Engineer: What is the target?

Analyst: An AraC family transcriptional regulator from Nostoc sp., possibly just one domain of it. Our binder is a nanobody. All structures and binding effects here are inferred by computation, not observed in experiments.

Engineer: These are the starting sequences, each numbered sequentially rather than by an antibody scheme.

Target: MGRSLYFRPNEIQRLHHAKAILNQTLHNPPSLLNLAKEIGLNDFKLKRGFREVFGTTVFGYVQSLRLEQAQRLLRDTNFTVAEISSQVGYESIGHFRYLFKRQFGITPREYRQQKYL

Nanobody: QVQLVESGGGLVQAGDSLRLSCAASGRTVSFLGMGWFRQAPGKERERVASILWRVGSTDYADSVKGRFTISRDNAKRTLYLQMNTLKPEDTAVYYCAALLNDGTRYWGQGTQVTVSS

Here is the predicted structure of the unmutated complex.
């Protein structure tokens, strides 16, 4: 019986609230401490609960969200890779390019060029 | 639900200036970007200007570069288009558009701009 890892229904609702906050703060998400305070959980419950409920860390979720939004901007706009990386919250374009390629298998430039073929 | 309401259109003489506004209302939303489009009678809708919402980077159609300026007021959730040195060929219905974080796109109802010679 793995019941010691289960969260109460109100705690699960607070974790969904945390996810909604992250979805709305694309460029500048709250720190783990501030997110925990806002939803009414401690750091431990936030970190563990988020992984248990959503299958990823808070950090991993924010990264995935930023990269998916960058993909949409690459597809739908003519802004440069540098402008898009800054828009979604990255300060280092090199770090952004690395993470994008790691997640999607191609660079932001390569991704954009595919839509024109 | 997000609603976009354009204003500031009207009848002006060639060489005049006009300022369009687009107010966003509804639930709290995170914009990736916003833009102005226009459609003249019998023609397809074309992009005029775009802005990345957070970082403020701008992009313009060649036909309006140097004459039009897009800007935004994040606190008022309002997009602007300053149109200088207007020409009869700028006559069109001008539409505001928003691209949200989830990829959803919203359009306003449009505002008529008429430039007489």

Where is the site?

Analyst: It is a mostly helical surface, covering parts of target residues 23 to 27 and 69 to 87. The starting nanobody has no reliable predicted placement. Each round is compared with the reference, the best design so far, and every swap is in the nanobody.

Engineer: What does Val55Pro in CDR2 do?

Analyst: Predicted binding is reduced. Proline restricts the backbone and removes an amide hydrogen, but neither version docks convincingly, so contacts cannot explain the result. Val55 stays.

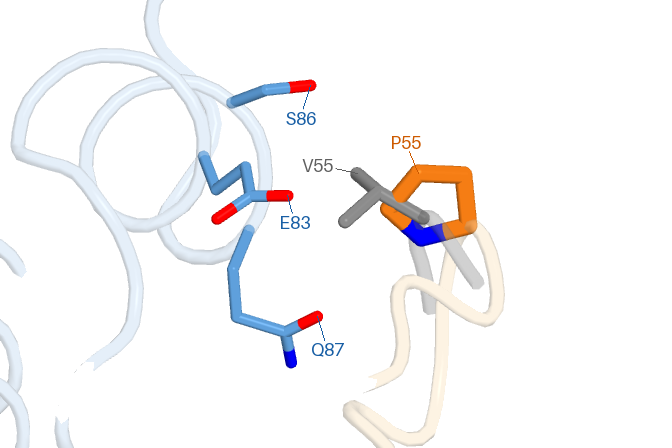
Val55Pro near target Glu83, Ser86 and Gln87, with the old side chain in gray, the new one in orange and target residues in blue. Throughout, dashed lines are the polar contacts of just the one model drawn; only those that persist from model to model count as bonds in the text.

Engineer: And Ile51Trp, also in CDR2?

Analyst: Computed binding goes down. A large indole could crowd the base of the loop, though that is a guess while the placement remains uncertain. We keep Ile51.

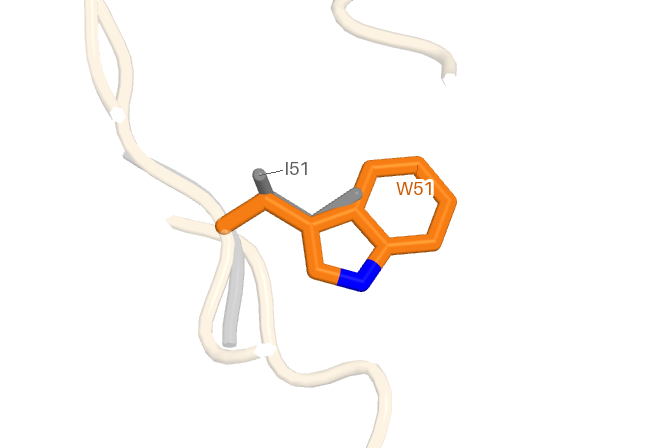
Ile51Trp, with the old binder laid onto the new pose and no target residue close enough to draw.

Engineer: How about Asp59Val in CDR2 together with Asn101Thr in CDR3?

Analyst: The pair is predicted to be harmful and is dropped. Both swaps introduce beta-branched side chains, and one removes a charge. There is no dependable interface to examine, and neither can be blamed alone.

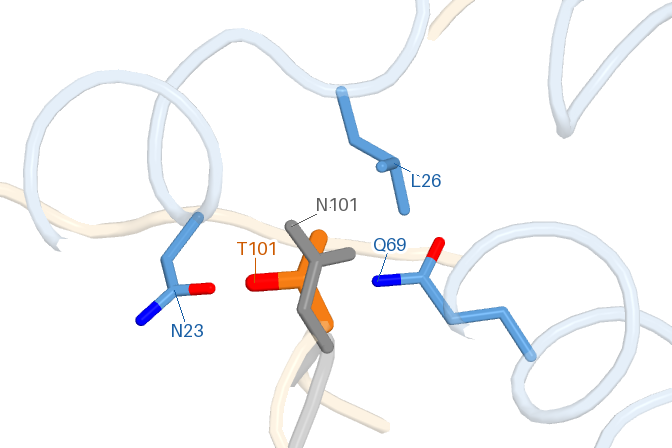
Asn101Thr with target Asn23, Leu26 and Gln69.

Engineer: What happens with Leu52Asn in CDR2?

Analyst: Predicted binding is weaker, so Leu52 remains. A hydrophobic side chain becomes a polar amide, but the docking is too uncertain to say why that matters.

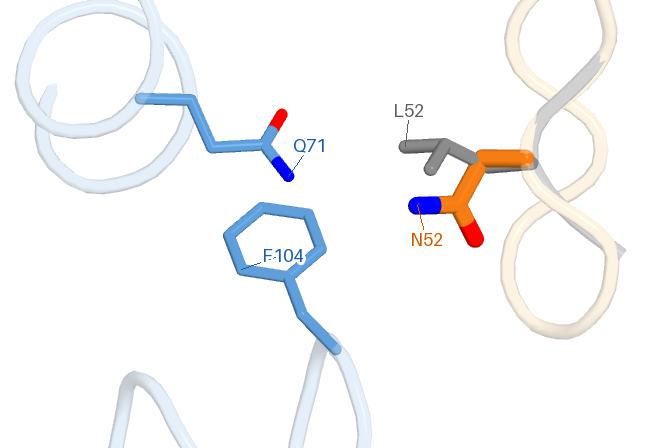
Leu52Asn near target Gln71 and Phe104, with the old binder laid onto the new pose.

Engineer: And aromatics in CDR2, Leu52Phe with Asp59Trp?

Analyst: Together they are predicted to destabilize the complex. The added rings offer more nonpolar surface, yet the nanobody still finds no well-defined position. The starting design remains the reference.

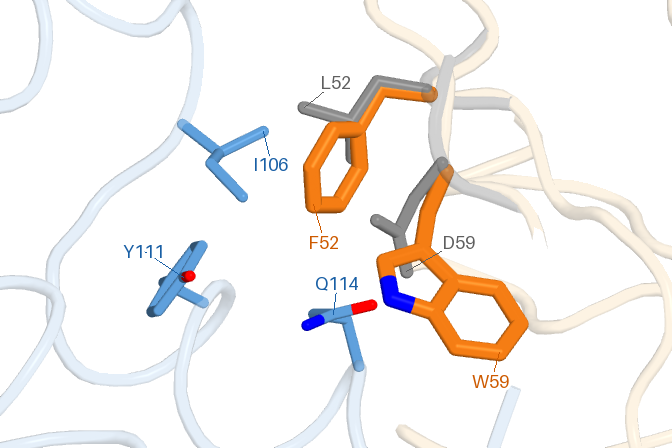
Leu52Phe and Asp59Trp near target Ile106, Tyr111 and Gln114, with the old binder laid onto the new pose.

Engineer: What about Arg54Thr in the same loop?

Analyst: Computed binding goes up sharply, and this becomes the reference. With arginine there was no trustworthy placement, and now there is one. Thr54 rests against target His27 and hydrogen-bonds to target Gln87 through both its backbone and its side chain. A short side chain with a hydroxyl probably lets the loop sit close, where a long, charged arginine may not fit.

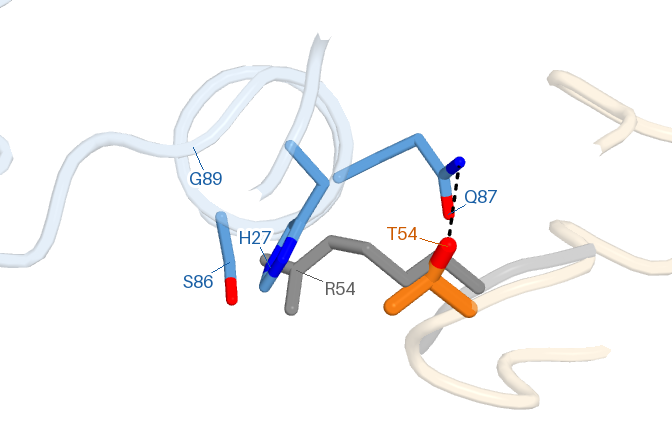
Arg54Thr with target His27, Ser86, Gln87 and Gly89.

Engineer: How do Asn101Arg and Gly103Ser in CDR3 fare together?

Analyst: Predicted binding is much weaker, and both are discarded. In the reference, Asn101 lies against target Leu26 and its backbone hydrogen-bonds to target Gln69, while Gly103 just grazes target Gln69 and Arg72. The variant no longer docks reliably. The new arginine might be too bulky or be repelled by Arg72, or the loop might need glycine's flexibility. This round cannot separate those possibilities.

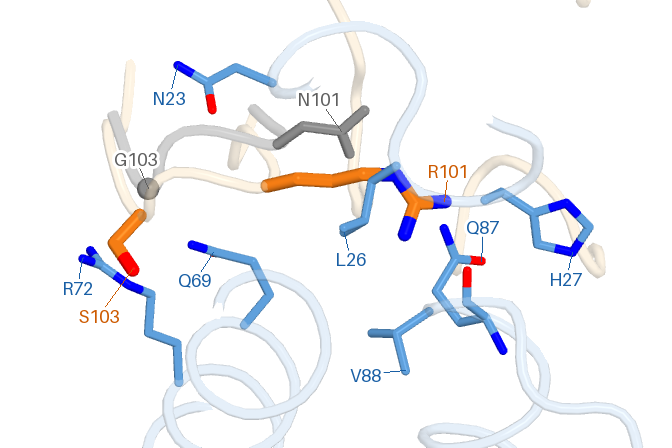
Asn101Arg and Gly103Ser laid onto the earlier design's pose, with target residues including Leu26, Gln69 and Arg72.

Engineer: What does Leu52Phe do on its own?

Analyst: It is predicted to destabilize the complex severely. Leu52 nestles among target Leu73, Phe79, Glu83 and Gln87, and with phenylalanine the placement becomes uncertain again. The space probably suits a branched aliphatic side chain but not a larger, rigid ring, so leucine stays.

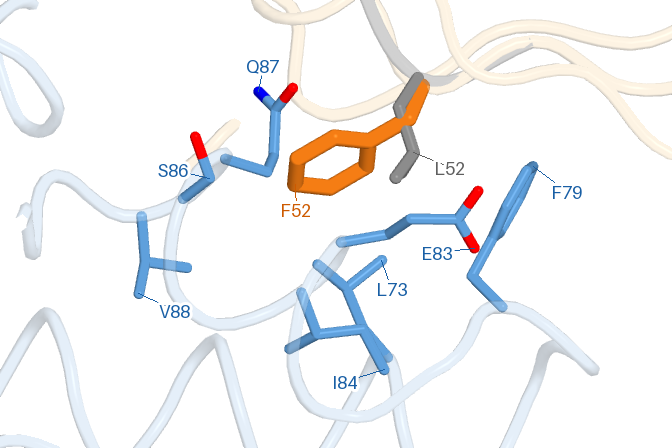
Leu52Phe laid onto the earlier design's pose, with target residues including Leu73, Phe79, Glu83 and Gln87.

Engineer: And Asn101Asp alone?

Analyst: That is predicted to be harmful, so we keep Asn101. The aspartate's backbone still hydrogen-bonds to target Gln69 and now also to Arg72, but the contact with target Leu26 disappears. In CDR2, the nanobody's Ser57 also loses a hydrogen bond to target Glu83. A charged group may sit less comfortably beside leucine than a neutral amide of similar shape.

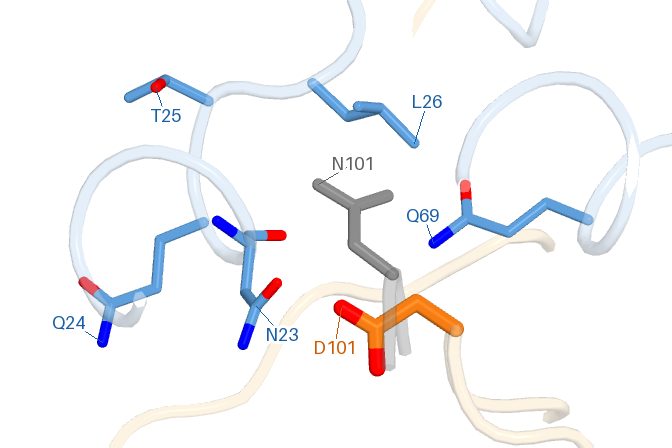
Asn101Asp with target residues including Asn23, Leu26 and Gln69.

Engineer: Turning to CDR1, what about Phe31His?

Analyst: Predicted binding is reduced, and Phe31 stays. Either ring only brushes target Gln87, and the nanobody's Gly103 even gains a backbone hydrogen bond to target Gln69. The contacts do not account for the decline.

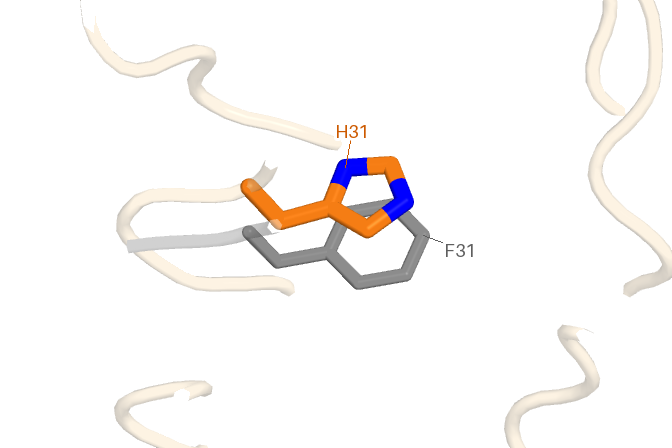
Phe31His, with no target residue close enough to draw.

Engineer: And its neighbor, Leu32Thr?

Analyst: Predicted binding is improved, giving a new reference. Like the leucine, Thr32 sits against target Gln69 and Leu73 and makes a backbone hydrogen bond to target Gln87. It also adds a side-chain hydrogen bond to Gln69. Threonine seems to suit this mixed surface, with a methyl for the nonpolar part and a hydroxyl for the amide. Elsewhere, the nanobody's Leu99 meets Gln69, and its Asp59 reaches target Asn78 and hydrogen-bonds to that residue's backbone.

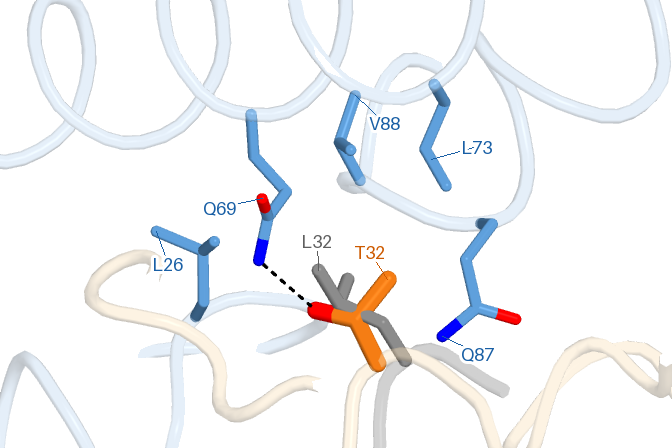
Leu32Thr with target residues including Gln69, Leu73 and Gln87.

Engineer: What comes of Asp59Asn in CDR2?

Analyst: Computed binding goes down. Asp59 touches target Asn78 and Phe79, whereas asparagine keeps only Phe79 and loses the hydrogen bond to the Asn78 backbone. A carboxylate is a stronger acceptor than an amide, which may matter in this arrangement. Aspartate is retained.

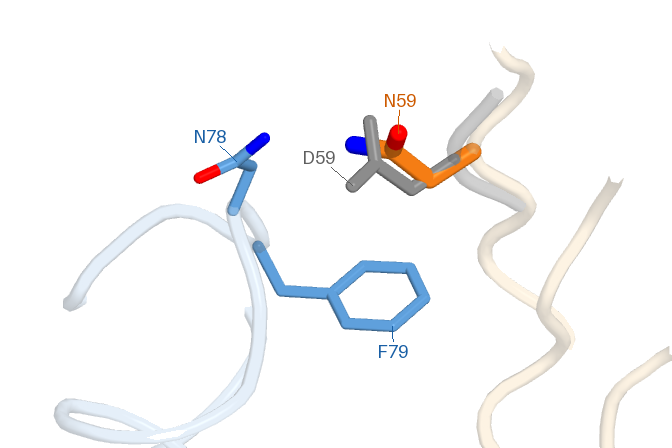
Asp59Asn with target Asn78 and Phe79.

Engineer: And Asn101Pro in CDR3?

Analyst: It is predicted to be very harmful and is not kept. In this reference, Asn101 hydrogen-bonds to the backbone of target Asn23, uses its own backbone to bond to target Gln69, and touches target Leu26. Proline preserves only the Leu26 contact, plausibly because it has no hydrogen to donate and constrains the loop. The losses spread further: the nanobody's Ser30 parts from target Gln24, Leu99 parts from Gln69, and Asp59 loses its bond to target Asn78.

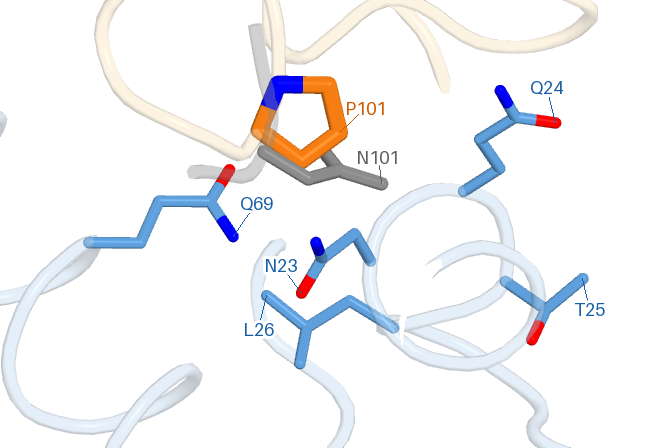
Asn101Pro with target residues including Asn23, Leu26 and Gln69.

Engineer: How about Gly33Val in CDR1 with Ser50Ala in CDR2?

Analyst: The pair is predicted to stabilize the complex, and both swaps enter the reference. Gly33 had no consistent contact, while valine reaches target Leu73. Ala50 touches target Phe79 as serine did, but without a hydroxyl. The nanobody's Leu99 also gains contact with target Arg72, although Asp59 lets go of target Asn78. Better nonpolar coverage of Leu73 and Phe79 may outweigh that loss, but neither swap can be credited separately.

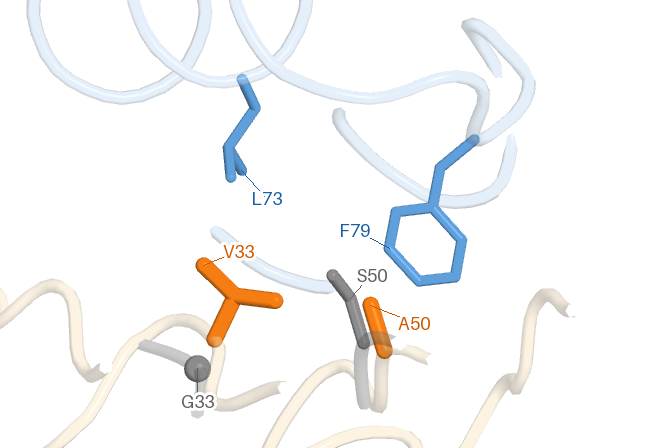
Gly33Val and Ser50Ala with target Leu73 and Phe79.

Engineer: What does Asp59Ser do from here?

Analyst: Predicted binding is essentially unchanged, so the reference keeps Asp59. Both side chains lie against target Phe79. Unlike the asparagine swap, this one starts from a design that already lacks the bond to target Asn78, so there may be less to lose.

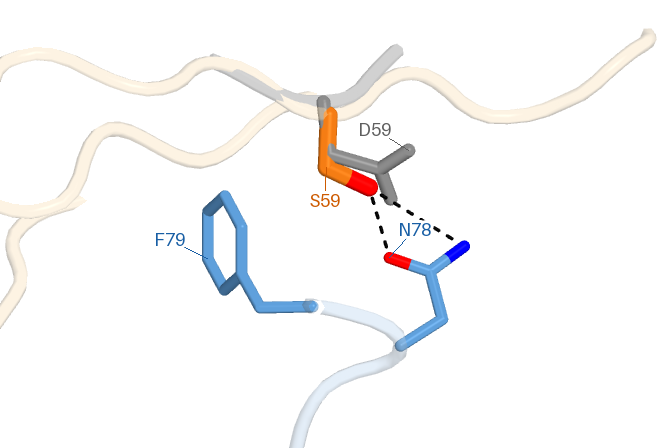
Asp59Ser with target Asn78 and Phe79.

Engineer: And Ala50Phe?

Analyst: It is predicted to be harmless, with no clear gain, and Ala50 stays. The ring contacts target Phe79, as the methyl did, and finds no new partner. This position appears to have spare room without rewarding extra bulk.

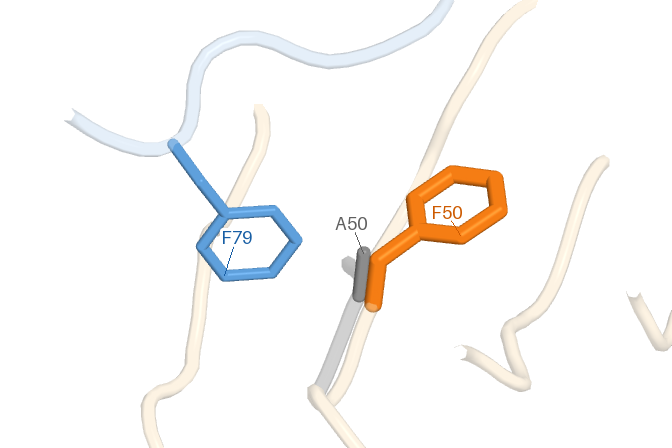
Ala50Phe with target Phe79.

Engineer: Which design is best overall?

Analyst: The one carrying Leu32Thr, Gly33Val, Ser50Ala and Arg54Thr. Its predicted binding is far stronger than the starting design's, and its interface is modelled with confidence.

Final nanobody: QVQLVESGGGLVQAGDSLRLSCAASGRTVSFTVMGWFRQAPGKERERVAAILWTVGSTDYADSVKGRFTISRDNAKRTLYLQMNTLKPEDTAVYYCAALLNDGTRYWGQGTQVTVSS

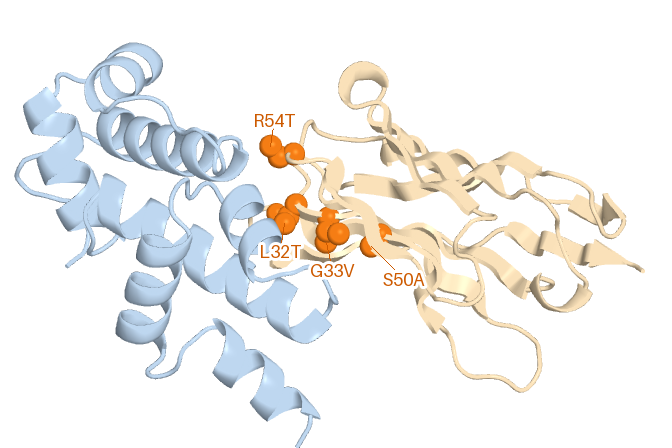
The whole final complex, with the target in pale blue, the binder in pale orange and side chains that differ from the start as orange spheres.

Engineer: So what does this target want from a binder?

Analyst: The predictions favor a snug nonpolar center bordered by hydrogen bonds. The nanobody's Val33, Ala50 and Leu52 cover target Leu73 and Phe79. Leucine is preferred over phenylalanine at position 52, while position 50 accepts a methyl or a ring.

The target's glutamines anchor the polar contacts. Gln87 bonds to the nanobody's Thr54 and to the backbones of Thr32 and Val55. Gln69 bonds to the Thr32 side chain and to the backbones of Leu100 and Asn101. Threonine's small, hydroxyl-bearing side chain is favored at both 32 and 54, and a neutral amide at 101, where it reaches target Asn23 and Leu26.

At the edges, the nanobody's Ser30 bonds to the backbone of target Gln24, and its Arg105 forms a salt bridge with target Asp76, despite the like charge of target Arg75 nearby. Neither position is varied here, so their importance is uncertain. Position 59 tolerates serine when the aspartate is not bonding to target Asn78.

The predictions argue against arginine at 54, phenylalanine at 52, histidine at 31, proline or aspartate at 101, and the combination of Arg101 with Ser103.